The target is a SIR2-like domain-containing protein from Bacillaceae.

Target sequence: MSNIEKIDRLIQSLIEEVPTLDTGFAIIDKYVKSIDESVDLGHFRNQLADSYKPFEDWLNRLLEKEKVPKAILAFNIGLFESEDYIQLYITGSTEWEINDDHWAANNDYFPEGRYPDISLYSELYNLLNENFYLGLFLTISSTITYTNTYLLEHSSRFSKGVIFATGFDDGDLYNFAKKTEETITVPT

Starting minibinder sequence: MKVLRMLLRLFASFYSISKKSPKKREYIRKKIIDDLREAIELLKKEGENEEEVKELEEILEKIEGGVPPEELEELEDKLERVVERLMEKEQEKR

Predicted structure:
């Protein structure tokens, strides 16, 4: 089994556990240790905890200033790697399909403020350079953890049934959350 | 090594390409072509990577020629082998 296939399986398993800030580090650490028990995630743990407030503030301000159209069915909490950084962004689509990622390129919600400056992603870029597969897993799992936390804490901002997905633009798309009335579920 | 990281990213793109919608698949194919050309240039500048350059050039030629979906796995395996050899070379420098 290739390293990328192992990472893909770990991300899928992590999605099923619905990680949040309260539980997410322990889940992430468990999966990283299953690959390499010697990895020390102490610094990452602190960065994960410290950067949620900026993530939350970004979305709070964004959704107040740039209202989500009612027709939006799914959000892409997307990622791309440039020469010097990892960029997080958000877009929304009036379409969604579980087995077809065409919708993630739709810009039906395309806010001006879609690009936050969150220091965790600078650290994740450094990790990507040091250990590509670890950095890939930590970037996607952190984004899932943050978005799940935000969705649970600010659920009234989103319509019932809205889907959330993440991934690098040149990699797999992971559908990781569907809003219900009181909580979130894994999309099927 | 910048080249190694580029090739690892490109390998991840190969893994995902068959799962993509037709429009996204074309985007990724163009990106793979551009990244392969840059990686080949960097490896040529570095020197001592003649075998890896030859194999990447073969992969590039097949992708540019419109490889059928059933041949993608073979190209993925070839690219993985190139990446593994470059990783071994990097470890030997340490």
């Amino acid at each position: 089994m290739s390293n990328i296939e192992k990472i893909d399986r770990l991300i899928q398993s992590l999605i099923e556990e619905v990680p949040t800030l309260d539980t997410g580090f322990a889940i992430i650490d468990k999966y990283v240790k299953s690959i390499d028990e010697s990895v020390d995630l102490g610094h990452f743990r602190n960065q994960l905890a410290d950067s949620y407030k900026p993530f939350e503030d970004w979305l709070n301000r964004l959704l107040e200033k740039e209202k989500v159209p009612k027709a939006i069915l799914a959000f892409n909490i997307g990622l791309f790697e440039s020469e010097d950084y990892i960029q997080l962004y958000i877009t929304g689509s009036t379409e969604w399909e579980i087995n077809d990622d065409h919708w993630a390129a739709n810009n039906d919600y395309f806010p001006e403020g879609r690009y936050p400056d969150i220091s965790l992603y600078s650290e994740l870029y450094n990790l990507l350079n040091e250990n590509f597969y670890l950095g890939l897993f930590l970037t996607i799992s952190s984004t899932i953890t943050y978005t799940n936390t935000y969705l649970l804490e600010h659920s009234s901002r989103f319509s019932k049934g809205v889907i959330f997905a993440t991934g690098f633009d040149d990699g797999d798309l992971y559908n990781f959350a569907k809003k219900t009335e009181e909580t979130i579920t894994v999309p099927t | 090594m910048k080249v190694l990281r580029m090739l690892l990213r490109l390998f991840a793109s190969f893994y995902s390409i068959s799962k993509k919608s037709p429009k996204k698949r074309e985007y990724i194919r163009k990106k793979i072509i551009d990244d392969l050309r840059e990686a080949i240039e960097l490896l040529k500048k570095e020197g001592e990577n003649e075998e890896e350059v030859k194999e990447l050039e073969e992969i590039l030629e097949k992708i540019e020629g419109g490889v059928p979906p059933e041949e993608l796995e073979e190209l993925e395996d070839k690219l993985e082998r190139v990446v593994e050899r470059l990783m071994e070379k990097e470890q030997e420098k340490r």

Every structure here, and every gain, loss or tie, was computed rather than measured.

## Candidate 1: R5->I

R5->I, in the binder's first helix, was predicted to impair binding. The arginine had formed a salt bridge with target E81 and a hydrogen bond with target N129. Isoleucine's side chain can make neither, a likely reason for the loss, although the mutant could not be placed reliably on the target. R5 stayed.

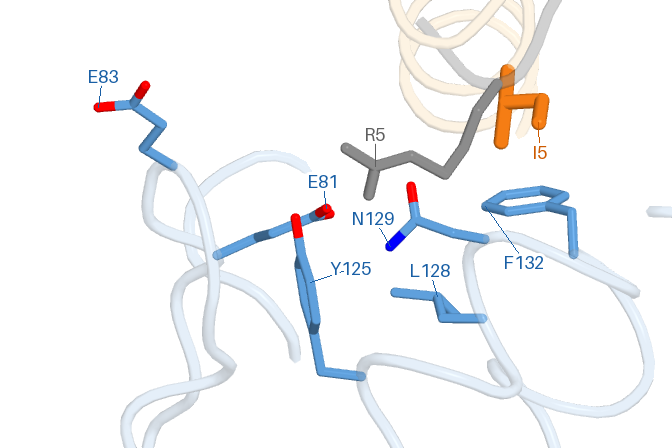
R5->I near target E81, N129 and F132, with the old side chain in gray, the new one in orange and target residues in blue. Each close-up shows one of several predicted models, with close polar atoms joined by dashes; the text follows the consensus of the predictions, so the two can differ.

## Candidate 2: F11->E

The calculation favored F11->E, also in helix 1. Phenylalanine had rested against target S2 and I4. Glutamate kept the I4 contact and added a hydrogen bond to target Y133, suggesting that a polar group is useful here. This became the parent sequence, the base for further mutations.

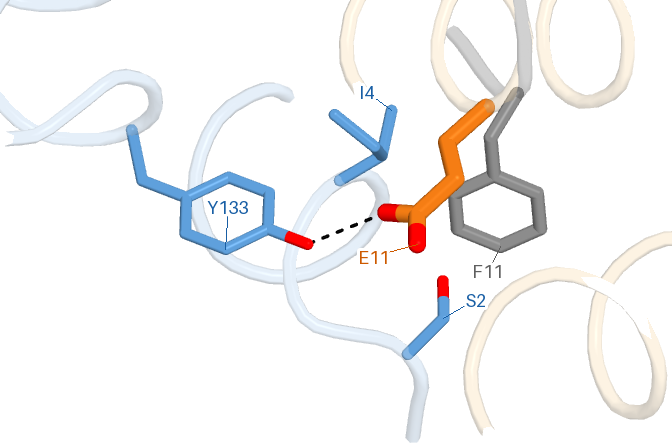
F11->E beside target S2, I4 and Y133.

## Candidate 3: E11->I

E11->I left predicted binding about the same. Isoleucine still touched target I4, but the hydrogen bond to target Y133 disappeared, as did the contact between binder E80 and target S2. That hydrogen bond therefore looked dispensable, and the earlier gain may have owed more to removing the bulky phenylalanine. The parent sequence kept E11.

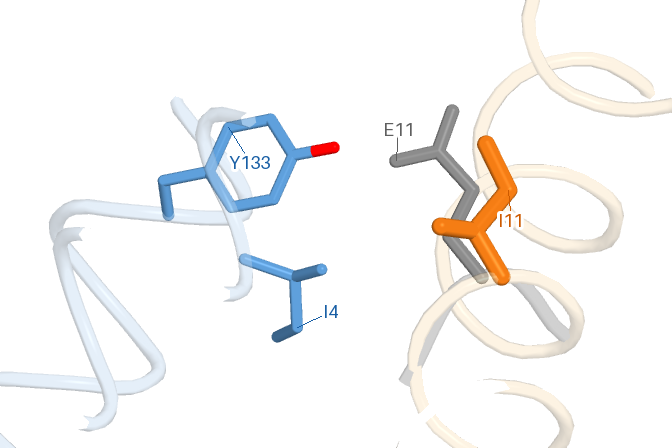
E11->I with target I4 and Y133.

## Candidate 4: S16->Y + K19->R

The helix 1 pair S16->Y + K19->R underperformed in silico and was dropped. Tyrosine retained serine's contacts with target G171 and D172 and also reached I4, while arginine preserved the salt bridges to target D8 and D172.

Some contacts formed elsewhere, but target D170 lost its salt bridge with binder R9 and its backbone hydrogen bond with binder S13. A large ring may have shifted the helix against this target loop, though the pair alone could not show which mutation was responsible.

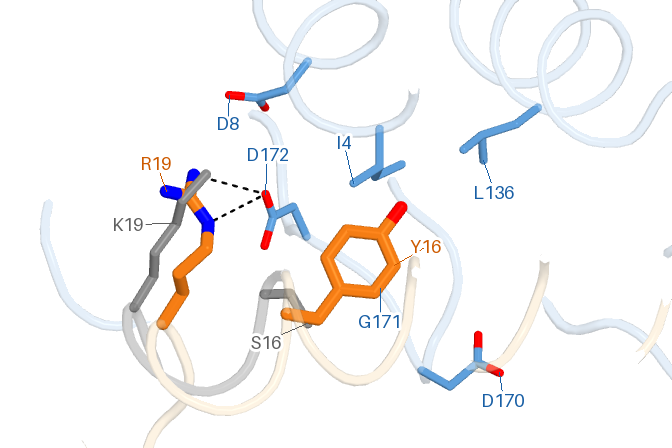
S16->Y + K19->R among target I4, D8, D170, G171 and D172.

## Candidate 5: S16->N

Predicted binding was far weaker with S16->N, so serine remained. It had sat against target G171 and D172, where glycine's lack of a side chain allows a close approach. Even asparagine may be too large for that space, but there was no dependable model of the complex to confirm it.

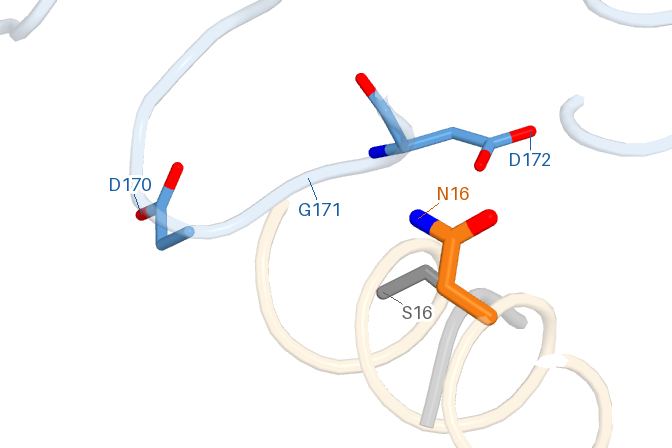
S16->N next to target D170, G171 and D172.

## Candidate 6: I28->D

I28->D, in helix 2, was disfavored by the calculation and discarded. Isoleucine had leaned on target D170, whereas aspartate found no lasting contact. Besides giving up that packing, the mutation put a negative charge near an acidic target loop, where repulsion is plausible.

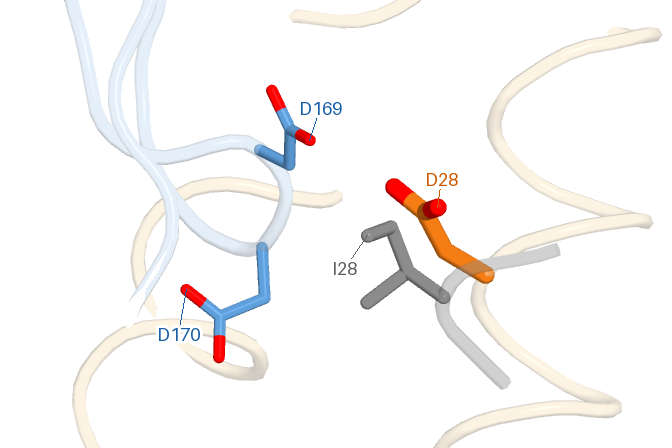
I28->D with target D169 and D170.

## Candidate 7: K2->R + E76->T

Together, K2->R + E76->T made little difference to predicted binding. In helix 1, lysine's salt bridge to target E83 gave way to a glancing arginine contact. In helix 4, glutamate had only grazed target S2, and threonine had no consistent partner. Both positions appeared peripheral, and neither mutation was kept.

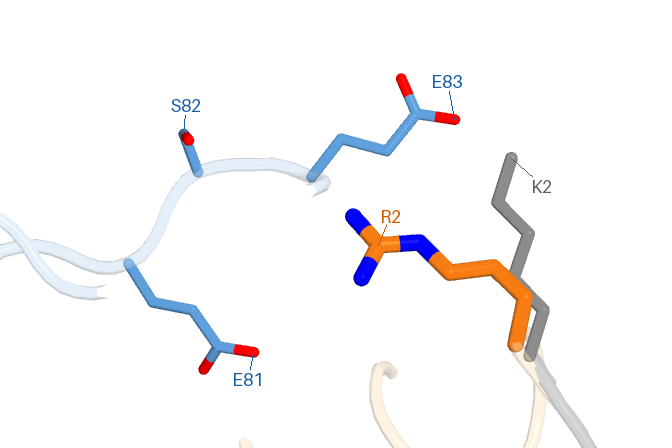
K2->R near target E81, S82 and E83.

## Candidate 8: S21->N + K31->R

S21->N + K31->R performed on a par with the parent sequence in silico and was not adopted. Binder S21, in the loop after helix 1, had lain against target H102, while asparagine merely brushed target D101. In helix 2, arginine stayed against target D170 without lysine's salt bridge, and binder K19 lost its bridge to target D8. The contacts did not explain why these losses cost so little.

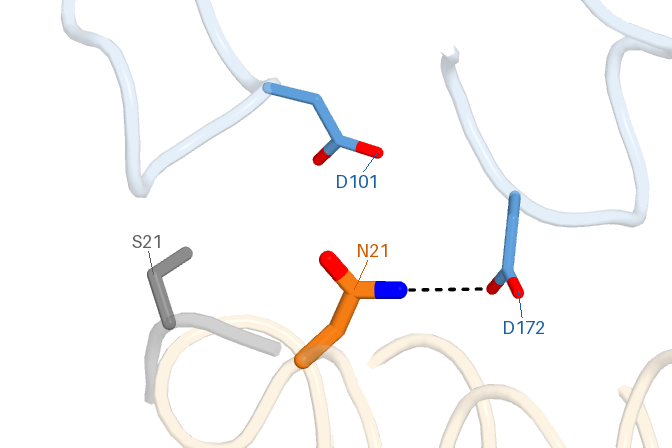
S21->N near target D101 and D172, with the old binder overlaid on the new pose.

## Candidate 9: K24->R

With K24->R in helix 2, the design was expected to be a stronger binder. Lysine had only skimmed target D101 and D169. Arginine settled against D101, formed a salt bridge with it and donated a hydrogen bond to the backbone of D169. Its longer reach and broad charged tip probably helped it span the two. R24 entered the parent sequence.

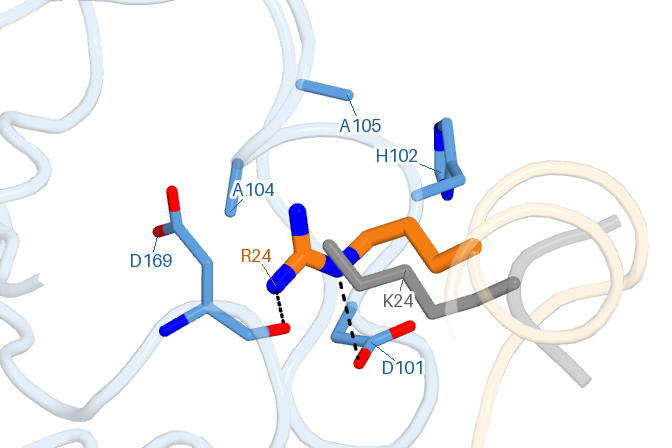
K24->R with target D101, H102, A104, A105 and D169.

## Candidate 10: S21->V

The loop mutation S21->V weakened predicted binding and was set aside. In the current parent sequence, serine hydrogen-bonded to target D101 through both backbone and side chain, and touched target H102. Valine, branched and lacking a hydroxyl, lost these interactions and met target D100 instead. Binder I28 also came away from target D170, so the disturbance seemed to extend beyond the loop.

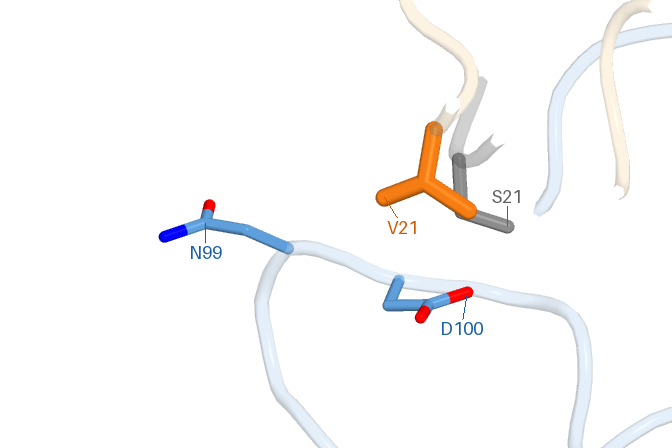
S21->V near target N99 and D100, with the old binder superimposed on the new pose.

## Candidate 11: A12->S

The calculation was indifferent to A12->S in helix 1. Alanine had made faint contacts with target I4, F132 and D170, and serine made similarly faint ones with target I4, D170 and G171. The added hydroxyl found no hydrogen bond on the target, which may be why it offered nothing. A12 was retained.

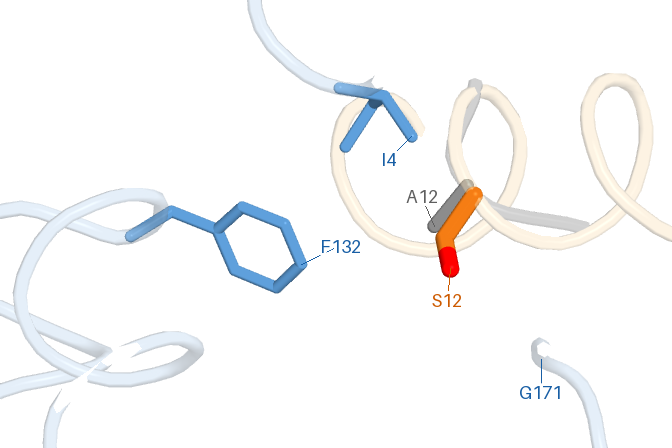
A12->S among target I4, F132 and G171.

## Candidate 12: V3->A

V3->A, near the start of helix 1, outperformed the parent sequence in silico and was carried forward. Neither valine nor alanine made sustained contact with the target, although binder R5 gained packing against target F132. Alanine suits helices better than valine does, so an indirect effect is possible, but contacts at position 3 could not account for the gain.

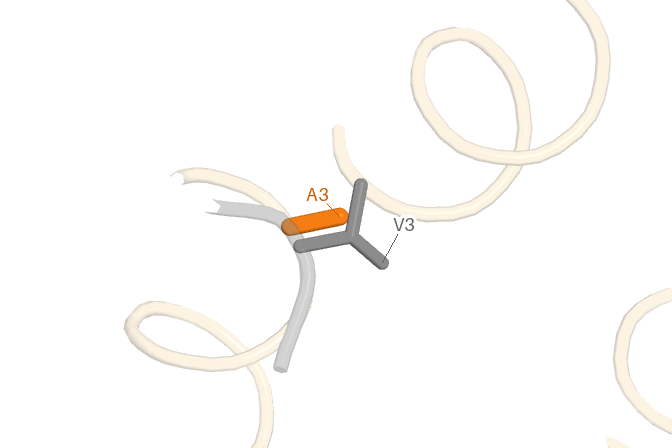
V3->A, with no target residue near enough to be drawn.

## Candidate 13: S21->M

S21->M was strongly disfavored by the calculation, and serine stayed. Like valine, methionine touched target D100 while giving up the hydrogen bonds to target D101 and the contact with H102. With both a branched and a flexible hydrophobic residue faring poorly, this loop position appeared to need a compact polar side chain.

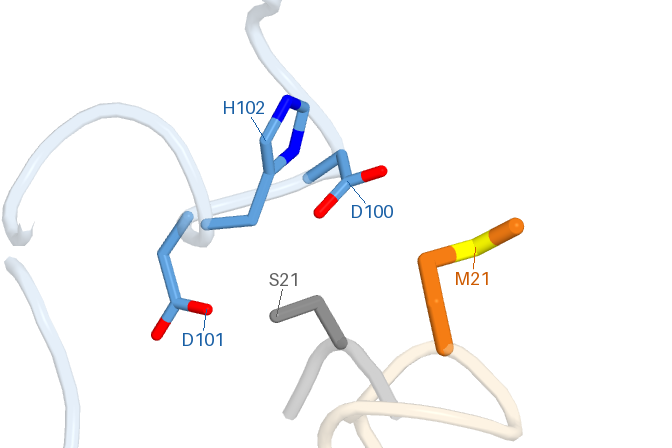
S21->M beside target D100, D101 and H102.

## Candidate 14: S13->H + S21->Y

The design carrying S13->H + S21->Y was expected to be a much weaker binder and went no further. Binder S13, in helix 1, had hydrogen-bonded to the backbone of target D170, and binder S21 to target D101. Rings would probably struggle to reproduce those short links. No trustworthy bound arrangement emerged, however, and the loss could not be assigned to either mutation alone.

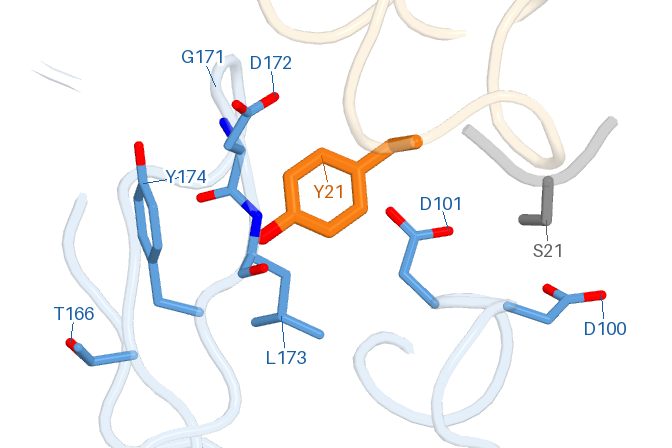
S21->Y near target D100, D101, G171 and D172, with the variant laid over the earlier design's pose.

## Candidate 15: K19->R

On its own, K19->R was predicted to improve binding, and it joined the parent sequence. At the end of helix 1, lysine had formed salt bridges with target D8 and D172. Arginine kept only the latter, and binder Y15 lost its contact with target D172, so the contacts left the gain unexplained. The result did point toward S16->Y as the problem in candidate 4, although the parent sequence had changed since then.

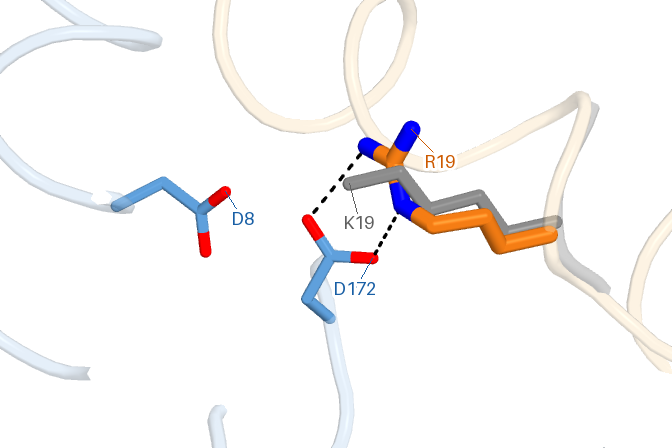
K19->R with target D8 and D172.

## Candidate 16: S16->A + R24->Y

Predicted binding was stronger with S16->A + R24->Y, and both mutations were kept. Alanine preserved serine's contacts with target G171 and D172, consistent with a site that needs a small residue more than a hydroxyl.

Tyrosine gave up arginine's salt bridge to target D101 but lay across target D101, A104 and A105, hydrogen-bonding to the A105 backbone. Those alanines offer a nonpolar surface that could suit a ring. Binder K20 also gained packing against target G171, and binder Y27 against target D169 and D170. Neither mutation was tried alone, so the credit belonged to the pair.

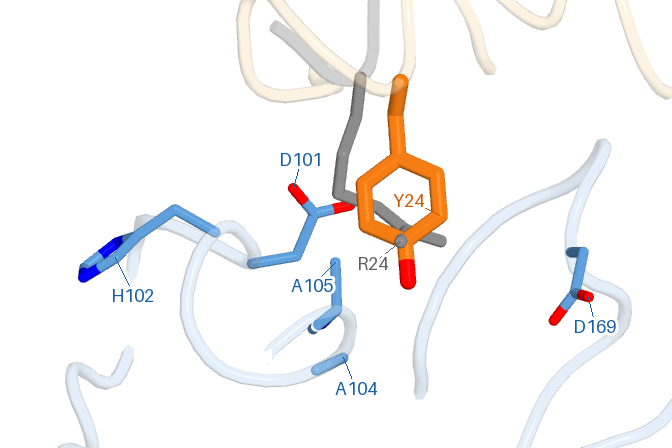
R24->Y beside target D101, H102, A104, A105 and D169.

## The final design

Candidate 16 was the best overall, with predicted binding far stronger than at the start and a confidently modelled interface. Relative to the starting sequence, it carried V3->A + F11->E + S16->A + K19->R + K24->Y.

Final sequence: MKALRMLLRLEASFYAISRKSPKYREYIRKKIIDDLREAIELLKKEGENEEEVKELEEILEKIEGGVPPEELEELEDKLERVVERLMEKEQEKR

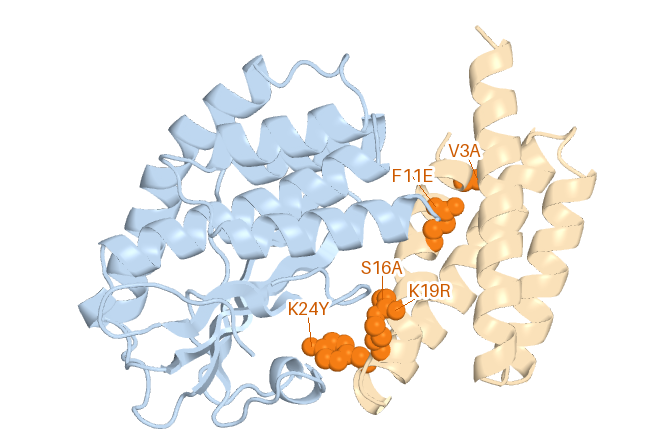
The whole final complex, with the target in pale blue, the binder in pale orange and side chains that differ from the start as orange spheres.

## What this target wants from a binder

The predictions favored positive side chains facing the target's acidic surface: binder R5 at target E81, R19 at target D172, K20 at target D101 and K31 at target D170. Packing accompanied these salt bridges, with binder L8 and R9 against target F132, binder Y15 along target I4, E5 and D8, and binder Y27 and I28 against target D170.

Where the chains came close, the calculations preferred small residues: alanine or serine at binder position 16, and serine at 21 for hydrogen bonding to target D101, though asparagine was tolerated there in a paired change. Binder S13 held the target D170 backbone but was never mutated alone. Binder position 24 suited a larger side chain able to reach the target backbone, either arginine or, alongside A16, tyrosine. Glutamate or isoleucine served at binder position 11, and alanine was favored over valine at 3.

The predictions argued against replacing binder R5 with a hydrophobic residue such as isoleucine, enlarging position 16, putting hydrophobic or bulky groups at 21, and placing a negative charge at 28 beside the target's acidic loop.